# Mutations in an antibody Fv directed at RimI

The target was ribosomal protein S18 acetylase RimI from Paenibacillus.

Target sequence: MNMSELKRLIISIEIKALEKTIVDGEGKSHFVDLIRGRIDHLRREADWIHPFDKELPVSRPAMTNLVIRDAAIDDVDMIRDVYRRSSLTNETDHDLIAANPEWLVWDEALLPFAHVAVVDGRIVGFATARPVDDFLELEDLFTDPDWMRQGVASALIADIAQRGVRIEVSANLAKAFYESAGFVVIGVADSPGGPLLRMHREVSKP

Starting Fv, numbered sequentially along each chain: VH: EVQLVESGGGLVQPGGSLRLSCAASEITFGRDPMRWVRQAPGKGLEWVSDIRGKIITFYADSVKGRFSISRDNSKNTMYLQMSDLRAEDTAVYYCARHLYVDGRRMQVWGQGTTVTVSS VL: DIQMTQSPASLSASVGDRVTISCQASQDISRSLNWYQHKPGRAPKLLIFDTSTLATGVPSRFSGSGSGTHFTLTISSLQPEDIATYYCLQSYSNPRTFGGGTKVEIK

Computed backbone of the complex, before any changes:
């Protein structure tokens, strides 16, 4: 069982326990409403966990006119557009996004940690990698929907890896992709939607 | 220089609950990595919990399932919700914030808040 | 869980002495070792991260070395303000774990 499947199982167990609590508390409308609200939240969190475990690794070489560079202040609007467009590609996420509209707005305070993938002056993907302890936390990795599966995400990771620092990520279902990019599983992280897969990419040895 | 202030400590009975707060004078924590560390009387430092990014959290085995770290950026405050408290949770609790300024790594710590779990 | 063992548990030295503190990990942690200074009544302070990199504002008399399972913190010339307890912290894996500490005093 992969970690995304484990996380969905944990959520389903909690929902079943809450549904049993509703049955036991029938007739106490305020109490039942609170429990139903919690169940609705958990179902939205489970839908947010995209099942990437069926996706194949990205095996394409990067496009020849793709440039990776550090983000600049003038890039913020294009980064936000990629972030919004990528976040909207899963229809099951639309209700969750409607309940949490701030999730569509990329936080420009991340700009010092951002790397952009550029084709003909257009940002087609970006990543954020924030220093934590002795490693880089990969917080964002997004490809514009029109440019997916063309090696953009792999190129962003390869560029960040050239910095000679270990990279860690908390991944939902993208295990196969991260493994193809040199990551290995090291454990579990927690989230409101349950445990996430924790992976790292060690520094390349000479 | 201390710019973080912990609060919410106090005396509590075993099995009780407390919520610690860690607040800053700055407008927002954003997604800065943040941490709780504690020191029991006569003991060394012990890592308790981290929060990273928007929602990713980590816990020491000794507190997993009983403690919950969270953050409210609208109030510029990080929390540690402690439940099912035990005598061994008695400690000074420090919060810390990881910063990255001008290409250099920095940490800012609070002065600590004391939790005493006693009958 | 990775256990971190510090030695000595305490030491006394004169101003100007060279002081070395050891930290041993129960498994290979590569270079993922950090050092903290903790003075009574004060918050902990990061001195060194990633084995040997000095944190901002830390005096050059502090240095760190090691890799794998064995690490050292060195104070090249002990000063009165260096009286503190020193802790190592491994950041290779969760849970993050501190060593037991080394209390440094002036004779």
């Amino acid at each position: 069982m992969n970690m995304s499947e484990l996380k969905r199982l944990i959520i389903s167990i909690e929902i079943k326990a809450l549904e049993k609590t509703i049955v036991d508390g029938e007739g106490k409308s305020h109490f039942v409403d609170l429990i139903r609200g919690r169940i609705d939240h958990l179902r939205r969190e489970a839908d947010w966990i995209h099942p990437f475990d069926k996706e194949l690794p990205v095996s394409r070489p990067a496009m020849t006119n793709l440039v990776i560079r550090d983000a600049a202040i003038d890039d913020v609007d294009m980064i936000r557009d990629v972030y919004r467009r990528s976040s909207l590609t899963n229809e099951t996420d639309h209700d969750l996004i409607a309940a949490n509209p701030e999730w569509l707005v990329w936080d420009e305070a991340l700009l010092p940690f951002a790397h952009v993938a550029v084709v003909d002056g257009r940002i087609v993907g970006f990543a954020t990698a924030r220093p934590v302890d002795d490693f880089l936390e990969l917080e964002d990795l997004f490809t514009d929907p029109d440019w997916m599966r063309q090696g953009v995400a792999s190129a962003l990771i390869a560029d960040i890896a050239q910095r000679g620092v270990r990279i860690e990520v908390s991944a939902n279902l993208a295990k196969a992709f991260y493994e193809s990019a040199g990551f290995v599983v090291i454990g579990v992280a927690d989230s409101p939607g349950g445990p996430l897969l924790r992976m790292h990419r060690e520094v390349s040895k000479p | 220089e201390v710019q973080l202030v912990e609060s919410g400590g106090g005396l509590v009975q075993p099995g009780g609950s407390l919520r610690l707060s860690c607040a800053a004078s700055e407008i927002t924590f954003g997604r800065d990595p943040m941490r709780w560390v504690r020191q029991a009387p006569g003991k060394g430092l012990e890592w308790v919990s981290d929060i990273r990014g928007k929602i990713i959290t980590f816990y020491a085995d000794s507190v997993k399932g009983r403690f919950s770290i969270s953050r409210d950026n609208s109030k510029n405050t990080m929390y540690l919700q402690m439940s099912d408290l035990r005598a061994e949770d008695t400690a000074v609790y420090y919060c810390a914030r990881h910063l990255y300024v001008d290409g250099r790594r920095m940490q800012v710590w609070g002065q600590g808040t004391t939790v005493t779990v006693s009958s | 869980d990775i256990q971190m063992t510090q030695s000595p548990a305490s030491l006394s030295a004169s101003v100007g002495d060279r002081v070395t503190i050891s930290c041993q990990a129960s498994q290979d942690i590569s270079r993922s070792l950090n050092w903290y200074q903790h003075k009574p009544g004060r918050a902990p302070k990061l001195l060194i991260f990633d084995t040997s990199t000095l944190a901002t504002g830390v005096p050059s008399r502090f240095s760190g070395s090691g890799s794998g399972t064995h690490f050292t913190l060195t104070i090249s010339s002990l000063q009165p303000e260096d009286i503190a307890t020193y802790y190592c912290l491994q950041s290779y894996s969760n849970p993050r774990t501190f060593g037991g500490g080394t209390k440094v005093e002036i004779k």

All structures and changes in binding were computed, and none was measured.

Trial 1. For this binder, heavy-chain K54R with light-chain Y92R was predicted to help binding. Heavy-chain K54 had only grazed target Y83 and W103, whereas arginine packed against W103 and hydrogen-bonded to its backbone and to Y83. Light-chain R92 traded the tyrosine's packing against target H200 and hydrogen bond to E202 for a salt bridge with E202, despite lying near the positive R166. Both mutations entered the parent, the design on which the next trial was built.

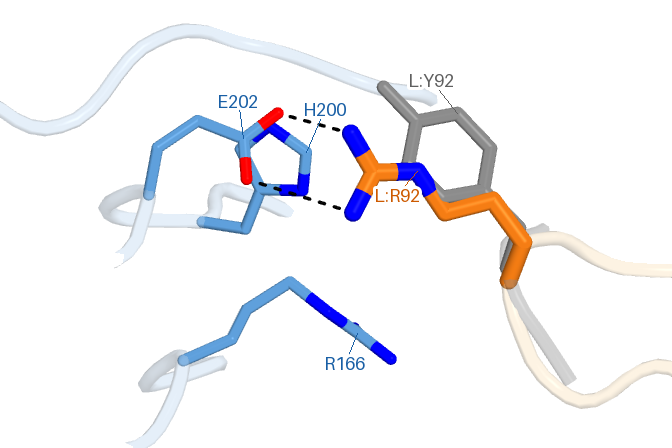
Light-chain Y92R, with the old side chain gray, the new one orange and target R166, H200 and E202 blue. Only one of the repeated predictions is pictured each time, with dashes for its possible hydrogen bonds; the text counts only contacts that most of the models share.

Trial 2. Heavy-chain R105Q seemed, in the prediction, to help binding. Like the arginine, glutamine lay against target P131 and hydrogen-bonded to the backbone of D133. Elsewhere, the backbone of heavy-chain R31 gained a hydrogen bond to target R130. The unchanged local contacts did not explain the improvement. The parent took on the mutation.

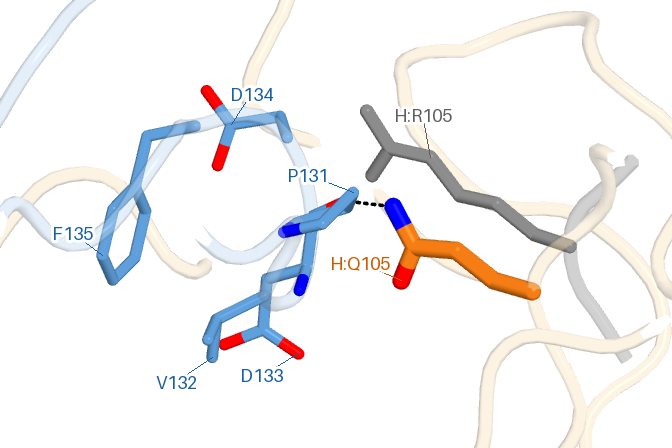
Heavy-chain R105Q beside target P131, V132 and D133.

Trial 3. Under heavy-chain D32E and I55K, the computed affinity hardly moved. The longer glutamate lost the aspartate's salt bridge with target R130, and the lysine kept contact with target P192 but not S191. A new salt bridge between heavy-chain R54 and target D140 may have offset these losses. The parent was retained.

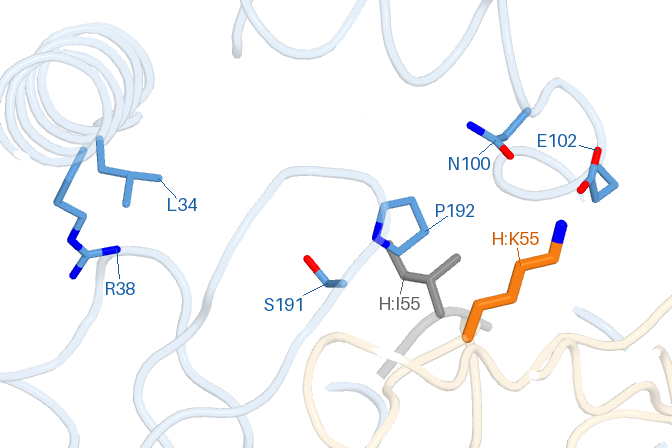
Heavy-chain I55K with target residues including S191 and P192.

Trial 4. According to the prediction, the light-chain reversion R92Y made the binder worse at holding the target. Tyrosine offered target E202 a hydrogen bond in place of the salt bridge. This isolated one mutation of the first trial and suggested that pairing with E202 outweighed any repulsion from target R166. The arginine stayed.

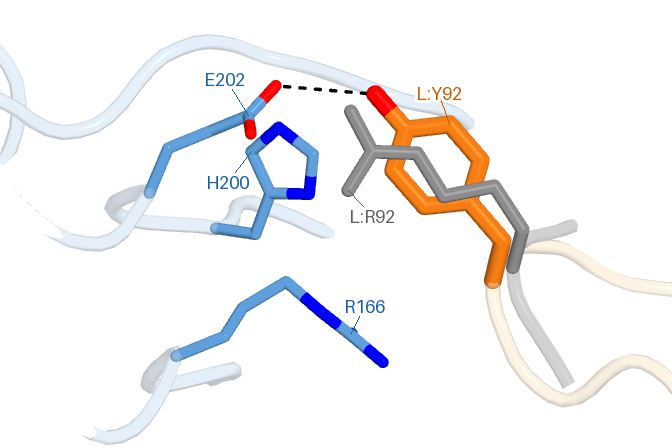
Light-chain R92Y beside target R166, H200 and E202.

Trial 5. After heavy-chain P33H and I55G, the binder was expected to hold the target about as tightly as the parent did. Histidine preserved the proline's contact with target V132 but not R130, and glycine gave up most of the packing against target S191 and P192. Heavy-chain R54 again reached target D140, possibly in compensation. Neither mutation was kept.

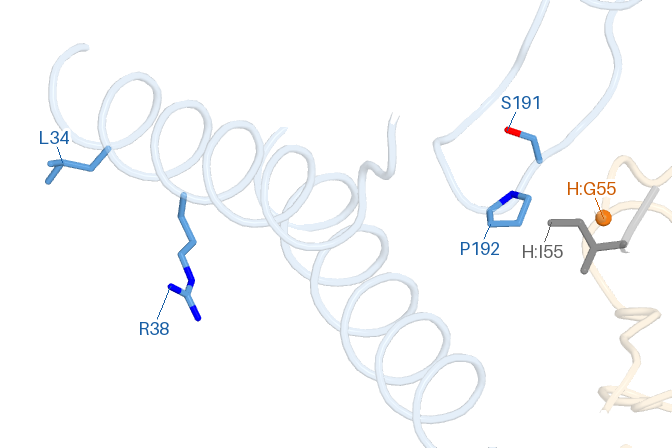
Heavy-chain I55G with target L34, R38, S191 and P192.

Trial 6. For heavy-chain R31N with light-chain D50H, the prediction was reduced binding. Heavy-chain R31 had rested against target L110 and formed salt bridges with E139 and D140, all of which the short, neutral asparagine lost. Light-chain H50 still touched target D134, without the aspartate's like charge. Loss of the arginine was therefore the likelier cause, though it was not tested alone. The parent stood.

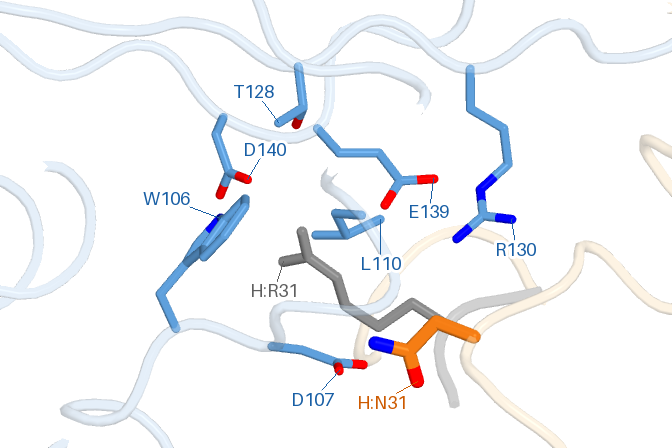
Heavy-chain R31N among target D107, L110, R130, E139 and D140.

Trial 7. In this binder, heavy-chain H98F with light-chain S32R hindered predicted binding. Phenylalanine extended the histidine's contact with target V132 to D133. Light-chain S32 had hydrogen-bonded to target D134 and R166; arginine formed salt bridges with target D134 and E168 and a hydrogen bond to H200, but pressed its charge against R166. Repulsion or crowding may have outweighed the new bonds. The pair was discarded.

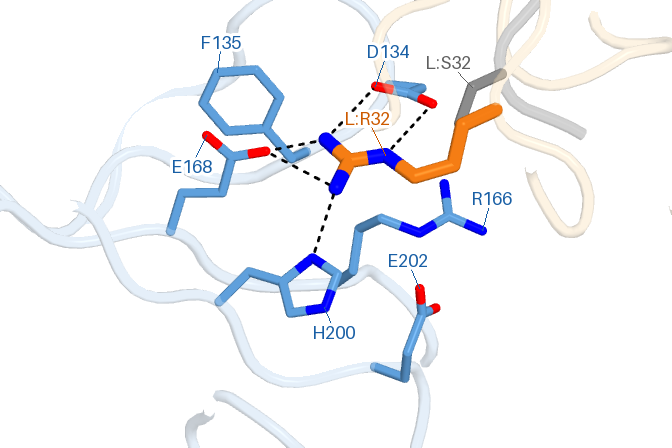
Light-chain S32R among target D134, R166, E168 and H200.

Trial 8. Heavy-chain P33W with F58T appeared to hurt modelled binding severely. Tryptophan spread over target V132, F135 and E137, leaving R130, and heavy-chain R52 lost its salt bridge with target E137. Threonine still met target A189 but lacked the phenylalanine's contact with R198. Either the intruding bulk or the missing aromatic ring could have been responsible, and neither mutation was adopted.

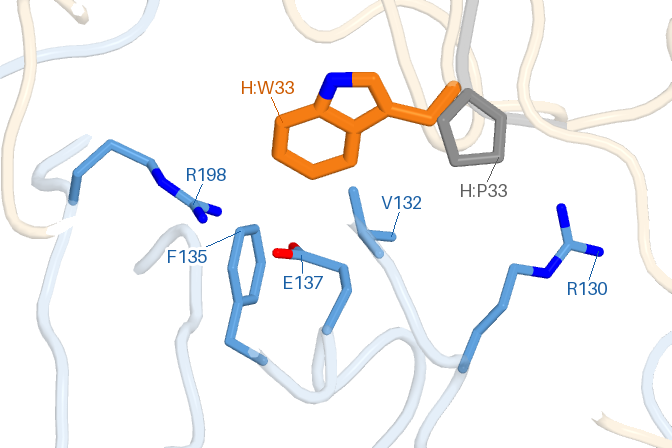
Heavy-chain P33W beside target R130, V132, F135 and E137.

Trial 9. Under light-chain S91R alone, the predicted affinity fell sharply. Serine had hydrogen-bonded to target D134 and, through its own backbone, to R166. Arginine replaced these bonds with salt bridges to target D133 and D134, but lay near the positive R166, while light-chain R96 lost its bridge to target D133. The site apparently suited a small polar residue better than a long cation competing for a neighbour's partner. The serine was retained.

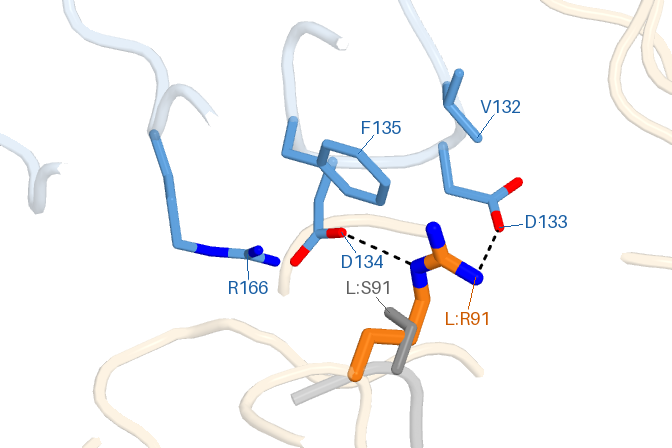
Light-chain S91R beside target D133, D134 and R166.

Trial 10. By the prediction, heavy-chain F58P and Y100W made the binder far worse at holding the target. Tryptophan covered target F113 and P131 as tyrosine had. Proline, however, lost the packing against target A189 and R198 and merely brushed V188. This pointed to heavy-chain position 58, where proline may also have strained the backbone, although the two effects were not separated. The parent was unchanged.

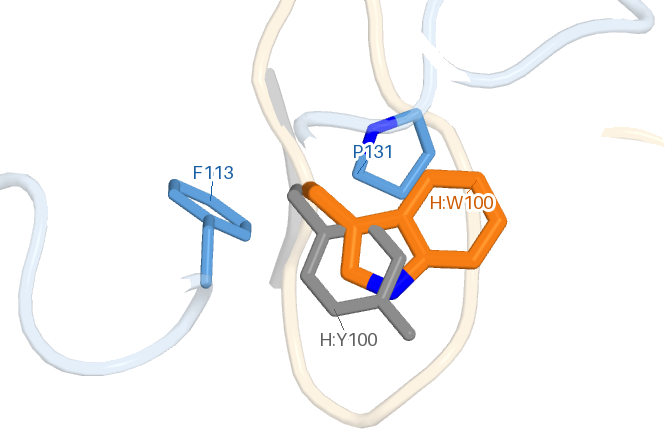
Heavy-chain Y100W with target F113 and P131.

Trial 11. After heavy-chain Y100S and light-chain S91P, the modelled binder held the target much more loosely than the parent did. Heavy-chain S100 touched target F113 but no longer P131. Light-chain P91, lacking a hydroxyl and restricting the backbone, stayed against target D133 but lost the hydrogen bonds to D134 and R166. Both losses plausibly contributed, and the pair was dropped.

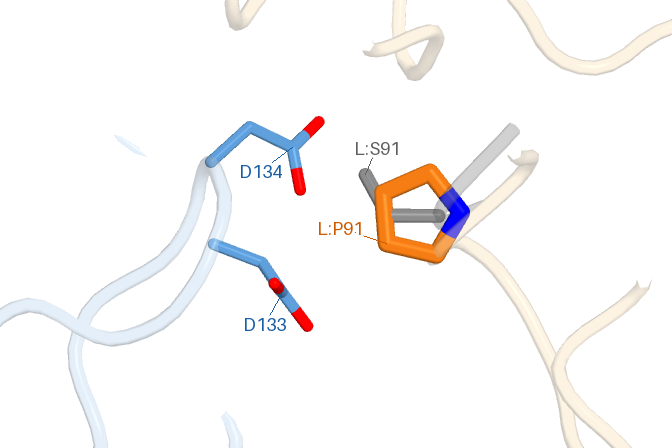
Light-chain S91P with target D133 and D134.

Trial 12. For heavy-chain H98F with light-chain N94L, the prediction was enhanced binding. Phenylalanine again lay against target V132 and D133. Light-chain N94 had made no lasting contact, whereas leucine packed against target R198, and light-chain R96 gained a salt bridge with target E168. Added nonpolar contact may have helped, but neither mutation could be credited alone. The contrast with trial 7 cast further suspicion on light-chain S32R. Both new mutations joined the parent.

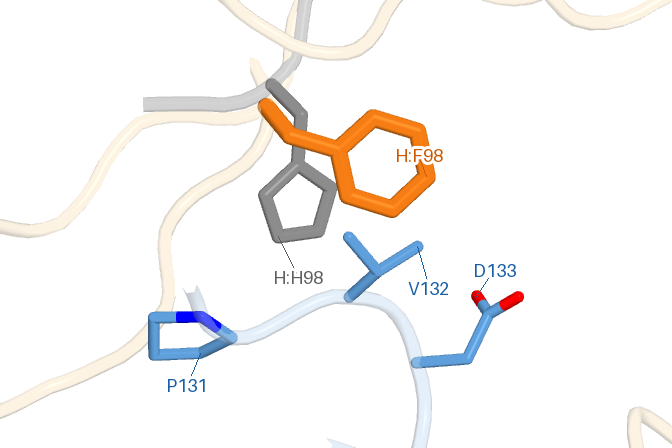
Heavy-chain H98F beside target P131, V132 and D133.

Trial 13. For this binder, heavy-chain F58W with light-chain D50P was computed to hinder binding greatly. Tryptophan kept the contacts with target A189 and R198, and proline kept that with target D134 while removing a like charge. The contacts did not account for the loss; a poorly fitting ring or a distorted loop remained conjecture. The parent stood.

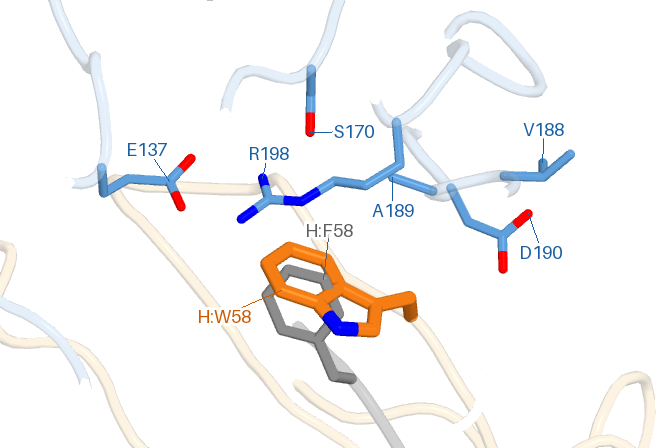
Heavy-chain F58W among target V188, A189, D190 and R198.

Trial 14. Heavy-chain I55G with V101I seemed not to matter for predicted binding. Glycine largely withdrew from target P192, and neither residue at heavy-chain position 101 engaged the target steadily. Heavy-chain R31 exchanged its salt bridges with target E139 and D140 for contacts with D107 and R130, suggesting that those bridges were replaceable. Neither mutation was carried forward.

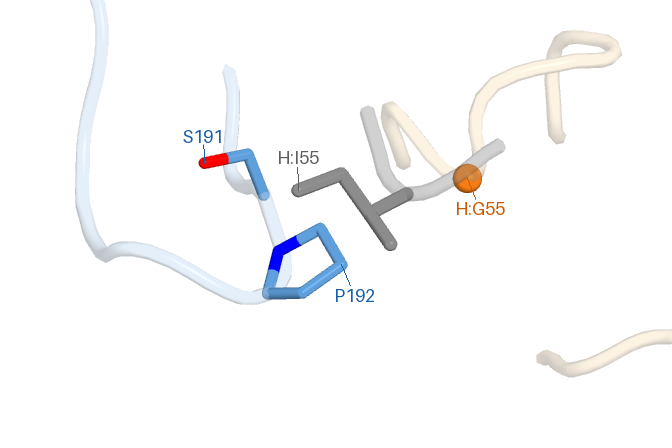
Heavy-chain I55G with target S191 and P192.

Trial 15. Under light-chain S93L, the expected affinity stayed about where it was. Serine had had no steady partner, and leucine reached target I186, while heavy-chain F98 lost contact with target D133. The new hydrophobic contact was perhaps too minor to count, or was cancelled by that loss. The parent was kept.

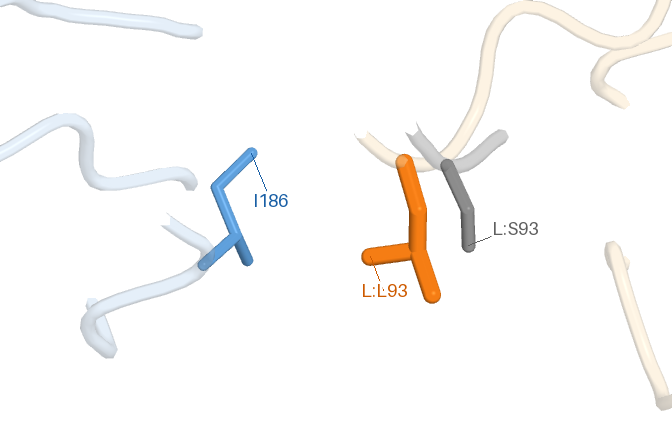
Light-chain S93L with target I186.

The best design came from trial 12 and was predicted to bind far better than the starting Fv. It carried heavy-chain K54R, H98F and R105Q with light-chain Y92R and N94L.

Final sequence: VH: EVQLVESGGGLVQPGGSLRLSCAASEITFGRDPMRWVRQAPGKGLEWVSDIRGRIITFYADSVKGRFSISRDNSKNTMYLQMSDLRAEDTAVYYCARFLYVDGRQMQVWGQGTTVTVSS VL: DIQMTQSPASLSASVGDRVTISCQASQDISRSLNWYQHKPGRAPKLLIFDTSTLATGVPSRFSGSGSGTHFTLTISSLQPEDIATYYCLQSRSLPRTFGGGTKVEIK

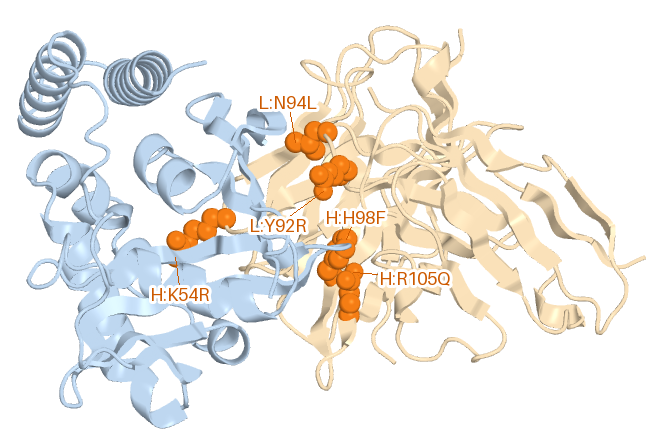
The final complex, with the target pale blue, the binder pale orange and the side chains that differ from the start as orange spheres.

In the heavy chain, the predictions favored arginine at position 31, near target L110, E139 and D140, and glutamine at 105, by the backbone of target D133. They also favored aromatic packing, with heavy-chain F58 against target A189 and R198 and heavy-chain Y100 against target F113 and P131. Every replacement of these two rings accompanied a large predicted loss, although always alongside a second mutation. Heavy-chain R54 at target Y83 and W103, heavy-chain F98 at target V132 and light-chain L94 at target R198 each belonged to a favorable pair.

In the light chain, the predictions favored arginine at 92, opposite target E202, and small hydrogen-bonding residues at 91 and probably 32, by target D134 and R166. Arginine at those two serines was disfavored despite its added salt bridges, as were the pairs that introduced proline at heavy-chain 58 or light-chain 50 or 91, or tryptophan at heavy-chain 33. Heavy-chain positions 55 and 101 and light-chain position 93 tolerated the changes tried, with no predicted gain.